User: The target is a DUF4162 domain-containing protein from Bacteroidota: MFSTHILPEVEATCDRILIINKGKIVADGTATTLRQQAQGQDIYHVRIEDGPVEEVRNRIRSLASVESVDILDAGRHRFEVISKPNIPSNRDLFNLSVQHKWVITEMIPFETKLEDIFRDLTMN

The starting binder is this antibody Fv: VH: EVQLQQSGAELVRPGALVKLSCKASGFTISYYEIHWVKQRPEQGLELIGWIKAKKGETIYDPKFQDKASITADTSSNTAYLQLSSLTSEDTAVYYCARRLGGSRLYWGQGTTLTVSS VL: DIKMTQSPSSMSASLGESVTITCKASRDYDKRLSWYQQKPWKSPKTLIYYINLLKDGVPSRFSGSGSGQDYSLTISSLESDDTATYYCLQIGFLHLTFGSGTKLELK

A model of the two together, with the target as the first chain:
């Protein structure tokens, strides 16, 4: 079992990751495929300014690529956007903001950390 | 509208096998985790396990590894929980739930299972 | 081992009082903590997700707080409809962990 501060180095230097727990292979793949097993939809944390928070949320909710949107911090105009499966929403978010003259000041893909996947897979 | 419709109440004998169903509407189960949760009378909620139907991937809580089998039929948009070697300890309400991201569950209405001699 | 330690297991309070229920997680999953209300014979109902975000339709007298491994649900100005069992839930990446529940009764 690896320490959490070692996992970023493993990710940077290894093409294939094999995780063994109690004598059995519990994961076998690349960092990308392991993250996909733990996370099935693209998730973005965005800050979108110059629009009313409720209107921004409502219009994001209506995008064809979006399954849900939540206001994470109304005062900071922060949202979590969950894409529909296999349909990334980031281009639609950009185009929507341009259309309404809103300003995207932050758009961060949320990615599951490999150490959290490792911990979840090695728990018994 | 996202809905999970679970099968009706079951009364079964000890040692029997039962298969509970959870039919989804408003979404395609193959793209989502469907979780099964047990609640014994006047007790808390316990995860049994979950399935991603597209690849048939399942994860079980170790407590239920030898008790439960989770499957799905994508053509009928239905997940199943099979329980074997039933005892009075299996008397409970069983919920299915769909996970959305890291923050939400959408719950079915529950199925009551009674194991009685 | 991931554990959720929820306290108290039960409590009684009067109408109009404020109560606080706590959960201590064995792990930090970066705000992946939710609170549910369950009335007898019904499915759990979401109150709060992401520690402090109220689900639409939940009264503002419910509030959540916490960080790291320590979380609270506060119900201010208790009403009779608040009689229920309350659960915290931590949503990991591959597993769900429930608190043991807090049964709240009004005097």
């Amino acid at each position: 079992m690896f320490s959490t501060h070692i996992l970023p180095e493993v990710e940077a230097t290894c093409d294939r990751i094999l995780i063994i727990n109690k004598g059995k292979i519990v994961a076998d793949g690349t960092a990308t495929t392991l993250r996909q097993q733990a996370q099935g939809q693209d998730i973005y944390h965005v800050r979108i300014e110059d629009g009313p928070v409720e209107e921004v949320r409502n219009r994001i909710r209506s995008l064809a690529s979006v399954e849900s949107v939540d206001i994470l911090d109304a005062g900071r105009h922060r949202f979590e956007v969950i894409s529909k499966p296999n349909i990334p929403s980031n281009r639609d978010l950009f185009n929507l903001s341009v259309q309404h003259k809103w300003v995207i000041t932050e758009m961060i893909p949320f990615e599951t950390k490999l150490e959290d996947i490792f911990r979840d897979l090695t728990m018994n | 509208e996202v809905q999970l419709q679970q099968s009706g109440a079951e009364l079964v004998r000890p040692g029997a096998l039962v298969k509970l169903s959870c039919k989804a509407s408003g979404f395609t189960i193959s793209y989502y985790e469907i979780h099964w949760v047990k609640q014994r009378p006047e007790q808390g909620l316990e995860l049994i396990g979950w399935i991603k139907a597209k690849k048939g991937e399942t994860i079980y809580d170790p407590k239920f590894q030898d008790k439960a089998s989770i499957t799905a039929d994508t053509s009928s948009n239905t997940a199943y929980l099979q329980l074997s070697s039933l005892t009075s300890e299996d008397t409970a309400v069983y919920y299915c739930a769909r996970r959305l991201g890291g923050s939400r569950l959408y719950w079915g209405q529950g199925t009551t299972l009674t194991v009685s001699s | 081992d991931i554990k959720m330690t929820q306290s108290p297991s039960s409590m009684s309070a009067s109408l109009g009082e404020s109560v606080t229920i706590t959960c201590k997680a064995s792990r930090d999953y970066d705000k992946r903590l939710s609170w549910y209300q369950q009335k007898p014979w019904k499915s759990p109902k979401t109150l709060i997700y992401y520690i402090n975000l109220l689900k639409d339709g939940v009264p503002s007298r419910f509030s959540g707080s916490g960080s790291g491994q320590d979380y609270s649900l506060t119900i201010s100005s208790l009403e009779s409809d608040d009689t229920a069992t309350y659960y915290c839930l931590q949503i990991g990446f591959l597993h769900l962990t429930f608190g043991s529940g807090t049964k709240l009764e009004l005097k």

Where do they meet?

Advisor: All structures and binding effects here, however plausible, are computed rather than measured. Numbering is sequential along each chain; binder residues carry VH or VL, and unprefixed residues are the target's.

VH Y32 and VH R98 meet E67 on the target's strands, while VH R104 pairs with D70 and VL Y50 hydrogen-bonds to E80. VL CDR3 lies against the helix bearing D120 and L121.

User: How does VL R27N look for binding?

Advisor: Unremarkable, with predicted binding about unchanged. The CDR1 arginine rests against R119, positive charge beside positive charge. Asparagine keeps the contact without the charge, which suggests the repulsion costs little. The starting design remains the parent, the best so far on which each trial builds.

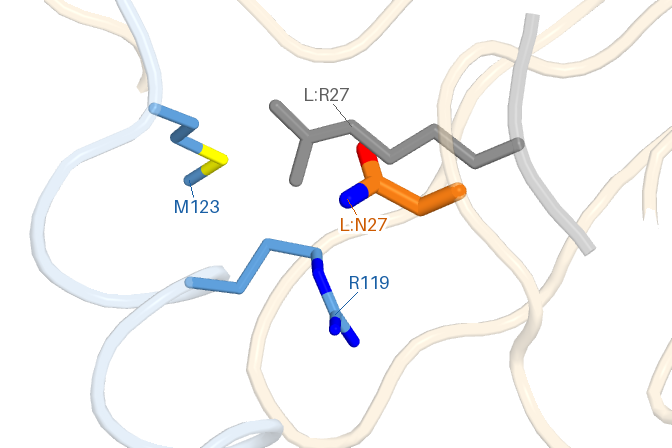
VL R27N near target R119 and M123, with the old side chain gray, the new one orange and target residues blue. Here and below, any dashes link polar atoms that lie close in one sampled model; the discussion ignores those that don't recur across predictions.

User: Does VH K54L favour binding or disfavour it?

Advisor: Neither, the prediction suggests. This CDR2 lysine only grazes N86, and leucine finds no lasting contact, so the position seems peripheral. The lysine stays.

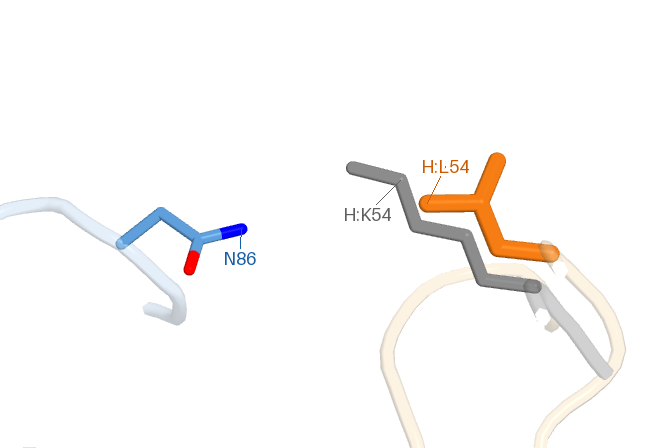
VH K54L beside target N86.

User: After VH G102F, does the binder bind the target more or less avidly?

Advisor: More avidly, as modelled. Glycine in CDR3 has no consistent contact, whereas phenylalanine settles against Q39, I43 and F110. Its ring probably buries a largely hydrophobic patch that glycine cannot reach. This variant becomes the parent.

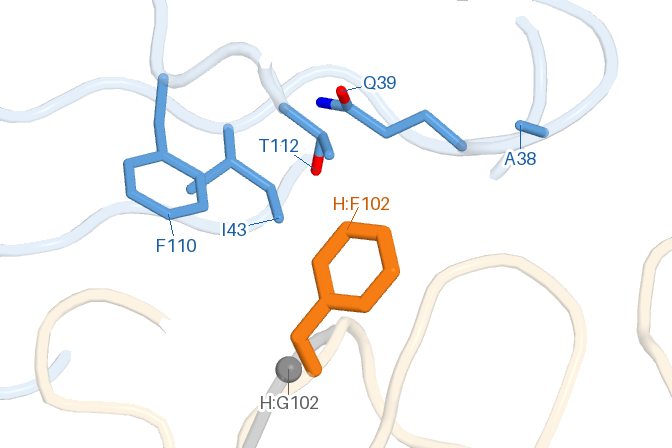
VH G102F with target A38, Q39, I43, F110 and T112.

User: What is your best estimate of whether VL H95P strengthens, weakens or preserves binding?

Advisor: Weakens it greatly, by this estimate. Histidine lies against D120 and M123, but the proline variant has no reliable placement on the target. Proline restricts the backbone and may distort CDR3, though there are no dependable contacts to confirm that. The parent stands.

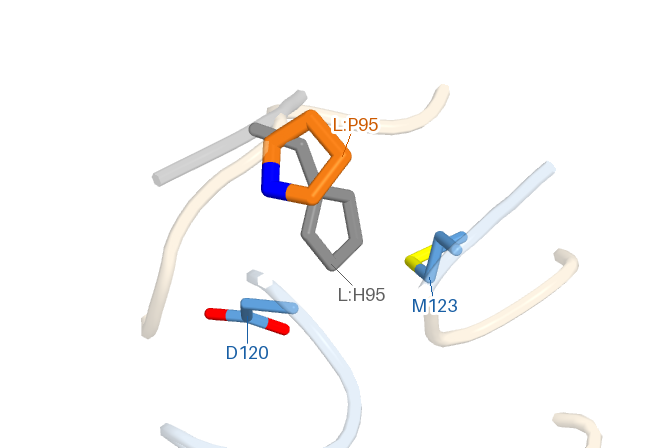
VL H95P laid onto the parent's pose, with target D120 and M123.

User: How do VL Y50H and VL L94Q look together?

Advisor: Poor; predicted binding deteriorates. Histidine keeps the hydrogen bond to E80 but loses tyrosine's packing there. Glutamine keeps the backbone hydrogen bond to D120 and the contact with L121, but no longer nestles against D120. VL D56 also comes near the similarly charged D70. Looser packing may be responsible, but this trial cannot separate the replacements. Neither is kept.

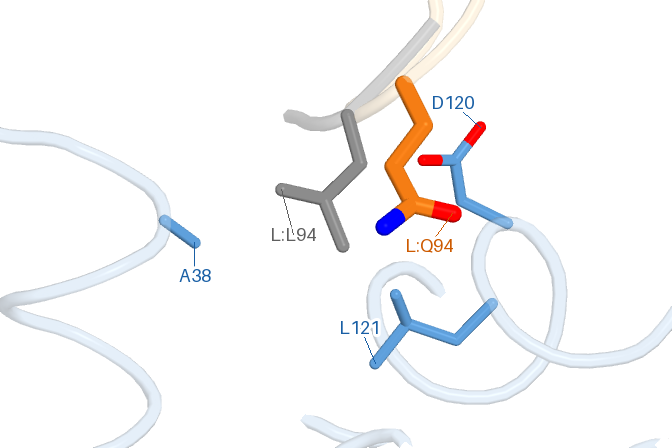
VL L94Q with target A38, D120 and L121.

User: Does VH L100K favour binding or disfavour it?

Advisor: Favours it, by prediction. Leucine in CDR3 leans on E67, S68 and I82; lysine instead forms a salt bridge with D70. VL Y49 lets go of D70, while VL Y50 gains contact with F110. A positive charge appears to suit these acidic strands better than a hydrocarbon. The new parent carries VH L100K and VH G102F.

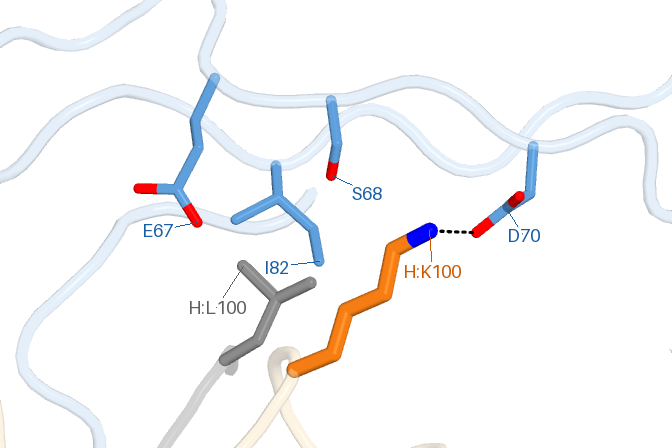
VH L100K among target E67, S68, D70 and I82.

User: After VL H95F, is the target bound more or less avidly?

Advisor: Apparently neither; computed binding looks unchanged. The ring stays against D120 and trades M123 for L121. Nearby, VL L94 gains contact with A38, while VL F93 loses A38 and I117. Such exchanges may cancel out, and the parent keeps its histidine.

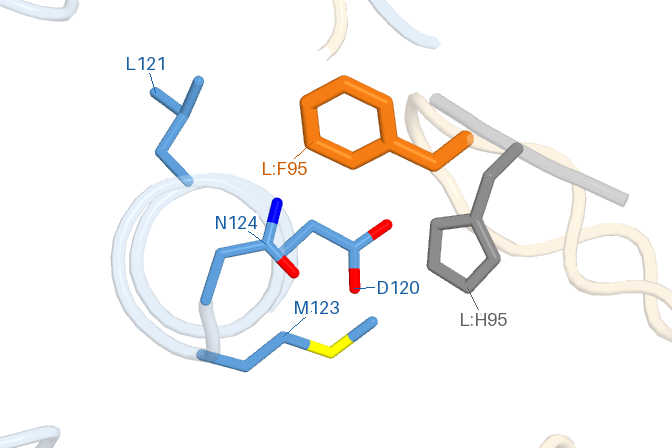
VL H95F with target D120, L121, M123 and N124.

User: Would you estimate that VH Y32H strengthens, weakens or preserves binding?

Advisor: Weakens it sharply, by this estimate. The CDR1 tyrosine hydrogen-bonds to E67 and rests against both E67 and P85. Histidine merely brushes Q41 and E67, probably because it is too short to stand in for the ring and hydroxyl. Some VL contacts also disappear. Tyrosine stays.

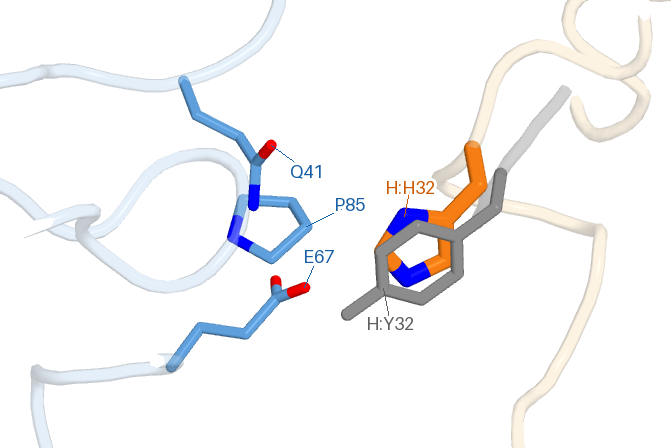
VH Y32H with target Q41, E67 and P85.

User: How does pairing VL F93G with VL L94G look for binding?

Advisor: Very poor; predicted binding falls steeply. In the parent, phenylalanine touches A38, I117 and D120, leucine touches D120 and L121, and both backbones hydrogen-bond to D120. The double glycine variant cannot be positioned with confidence. It likely loses hydrophobic surface and loosens the loop, though each replacement's share is unknown. Both are discarded.

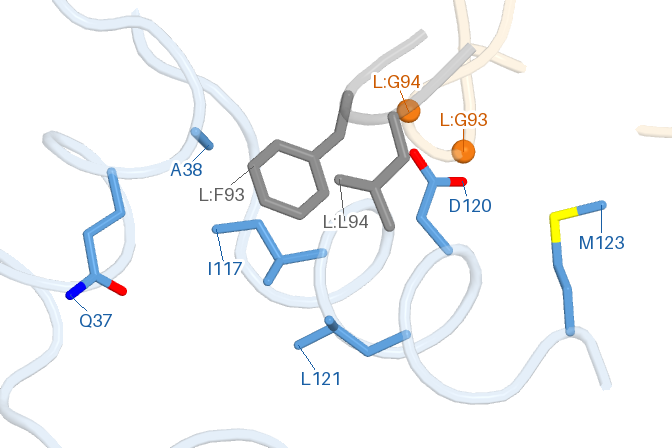
VL F93G and VL L94G laid onto the parent's pose, with target Q37, A38, I117, D120, L121 and M123.

User: Does VH R98H with VL L53Q favour binding or disfavour it?

Advisor: Strongly disfavours it, as modelled. Histidine gives up arginine's salt bridge to E67 and finds no stable partner. Glutamine leaves leucine's contact, L72, for I71, hydrogen-bonding to its backbone. The binder shifts, and VH K100 loses its bridge to D70 while VL R32 gains one to E80. The broken bridges may explain the decline, but neither replacement is isolated. The parent is unchanged.

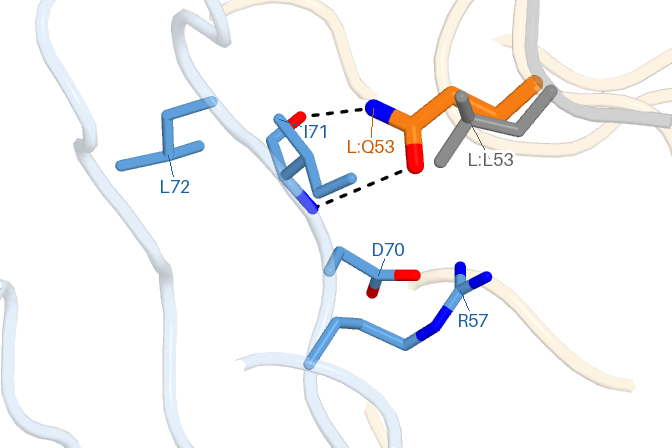
VL L53Q with target R57, D70, I71 and L72, the parent laid onto the new pose.

User: After VH R99G, does the binder hold on more or less avidly?

Advisor: Far less avidly, the prediction suggests. Arginine only skims A38 and Q39, yet with glycine the binding arrangement becomes uncertain. Those faint contacts do not explain the loss; perhaps arginine supports the shape of CDR3. It stays.

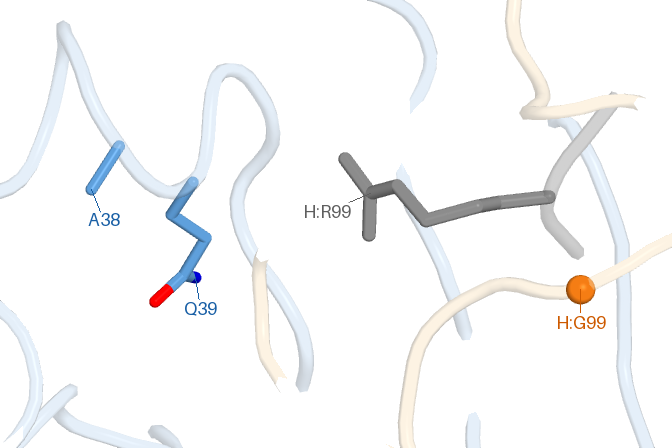
VH R99G near target A38 and Q39.

User: What is your estimate for VL Y50N: binding strengthened, weakened or preserved?

Advisor: Much weakened, by this estimate. The CDR2 tyrosine spreads across L72, E80 and F110, whereas asparagine retains only the hydrogen bond to E80. VH K100 also loses its bridge to D70, although VH R104 gains one to E80. As with histidine here, the hydrogen bond seems insufficient without the larger ring. Tyrosine is retained.

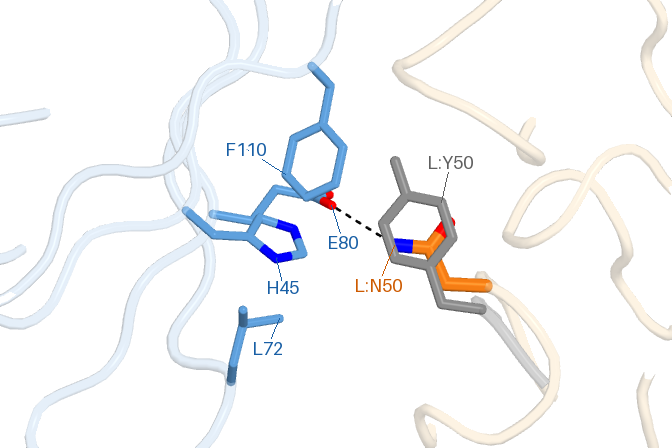
VL Y50N with target H45, L72, E80 and F110.

User: How do VL L53V and VL H95F look together?

Advisor: Promising: predicted binding improves. Valine keeps leucine's contact with L72, and phenylalanine lies against D120 and N124, where histidine meets D120 and M123. VL Y50 gains H45, while VL F93 loses A38 and I117. Since VL H95F alone is neutral, the gain presumably comes from valine or from the combination; the contacts do not settle which. Both enter the parent.

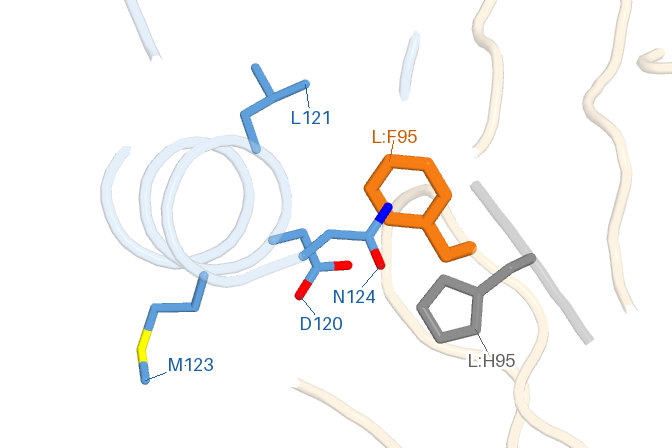
VL H95F in the paired trial, with target D120, L121, M123 and N124.

User: Does VH T58I with VL K31D favour binding or disfavour it?

Advisor: Neither, as computed. Neither position steadily engages the target before or after. Elsewhere, VH R99 gains a hydrogen bond to the A38 backbone as VH K52 loses one to the Q37 backbone, possibly an even trade. The pair is not kept.

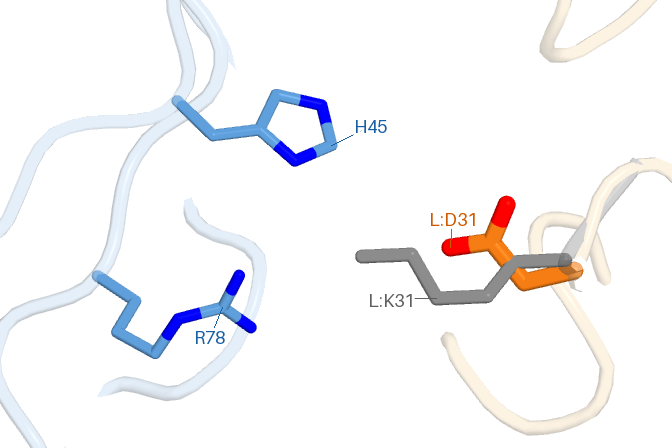
VL K31D with target H45 and R78.

User: After VH R104S, is the target bound more or less avidly?

Advisor: Less avidly, by prediction. This CDR3 arginine forms a salt bridge with D70, and the short, neutral serine makes no lasting contact. The charge seems useful even with VH K100 present, so arginine stays.

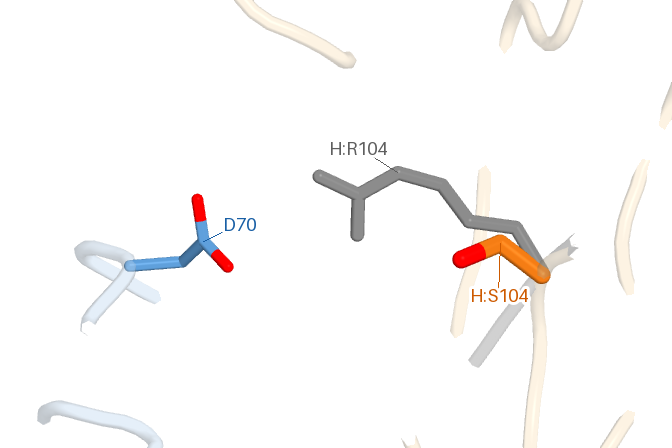
VH R104S beside target D70.

User: Which design is best overall?

Advisor: The one carrying VH L100K, VH G102F, VL L53V and VL H95F. Its interface is confidently modelled, and its predicted binding is far better than the starting design's.

Its sequence is: VH: EVQLQQSGAELVRPGALVKLSCKASGFTISYYEIHWVKQRPEQGLELIGWIKAKKGETIYDPKFQDKASITADTSSNTAYLQLSSLTSEDTAVYYCARRKGFSRLYWGQGTTLTVSS VL: DIKMTQSPSSMSASLGESVTITCKASRDYDKRLSWYQQKPWKSPKTLIYYINVLKDGVPSRFSGSGSGQDYSLTISSLESDDTATYYCLQIGFLFLTFGSGTKLELK

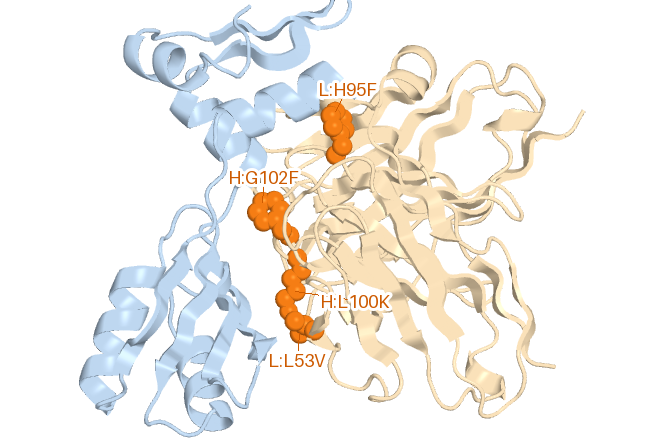
The whole final complex, with the target pale blue, the binder pale orange and side chains that differ from the start as orange spheres.

User: What does this target want from a binder?

Advisor: The predictions favour positive side chains facing the acidic strands: VH R98 at E67, and VH K100 and VH R104 at D70. They favour a hydrophobic ring at VH 102 over I43 and F110, and tyrosines at VH 32 and VL 50 that combine packing with hydrogen bonds to E67 and E80. At the helix, they favour the bulky pair VL F93 and VL L94, whose backbones hold D120. Valine at VL 53 and phenylalanine at VL 95 are favoured together.

They argue against shrinking those tyrosines, removing the salt-bridging arginines, or introducing proline at VL 95, glycine at VH 99 or glycines at both VL 93 and VL 94. A residue with little target contact may still matter to its loop.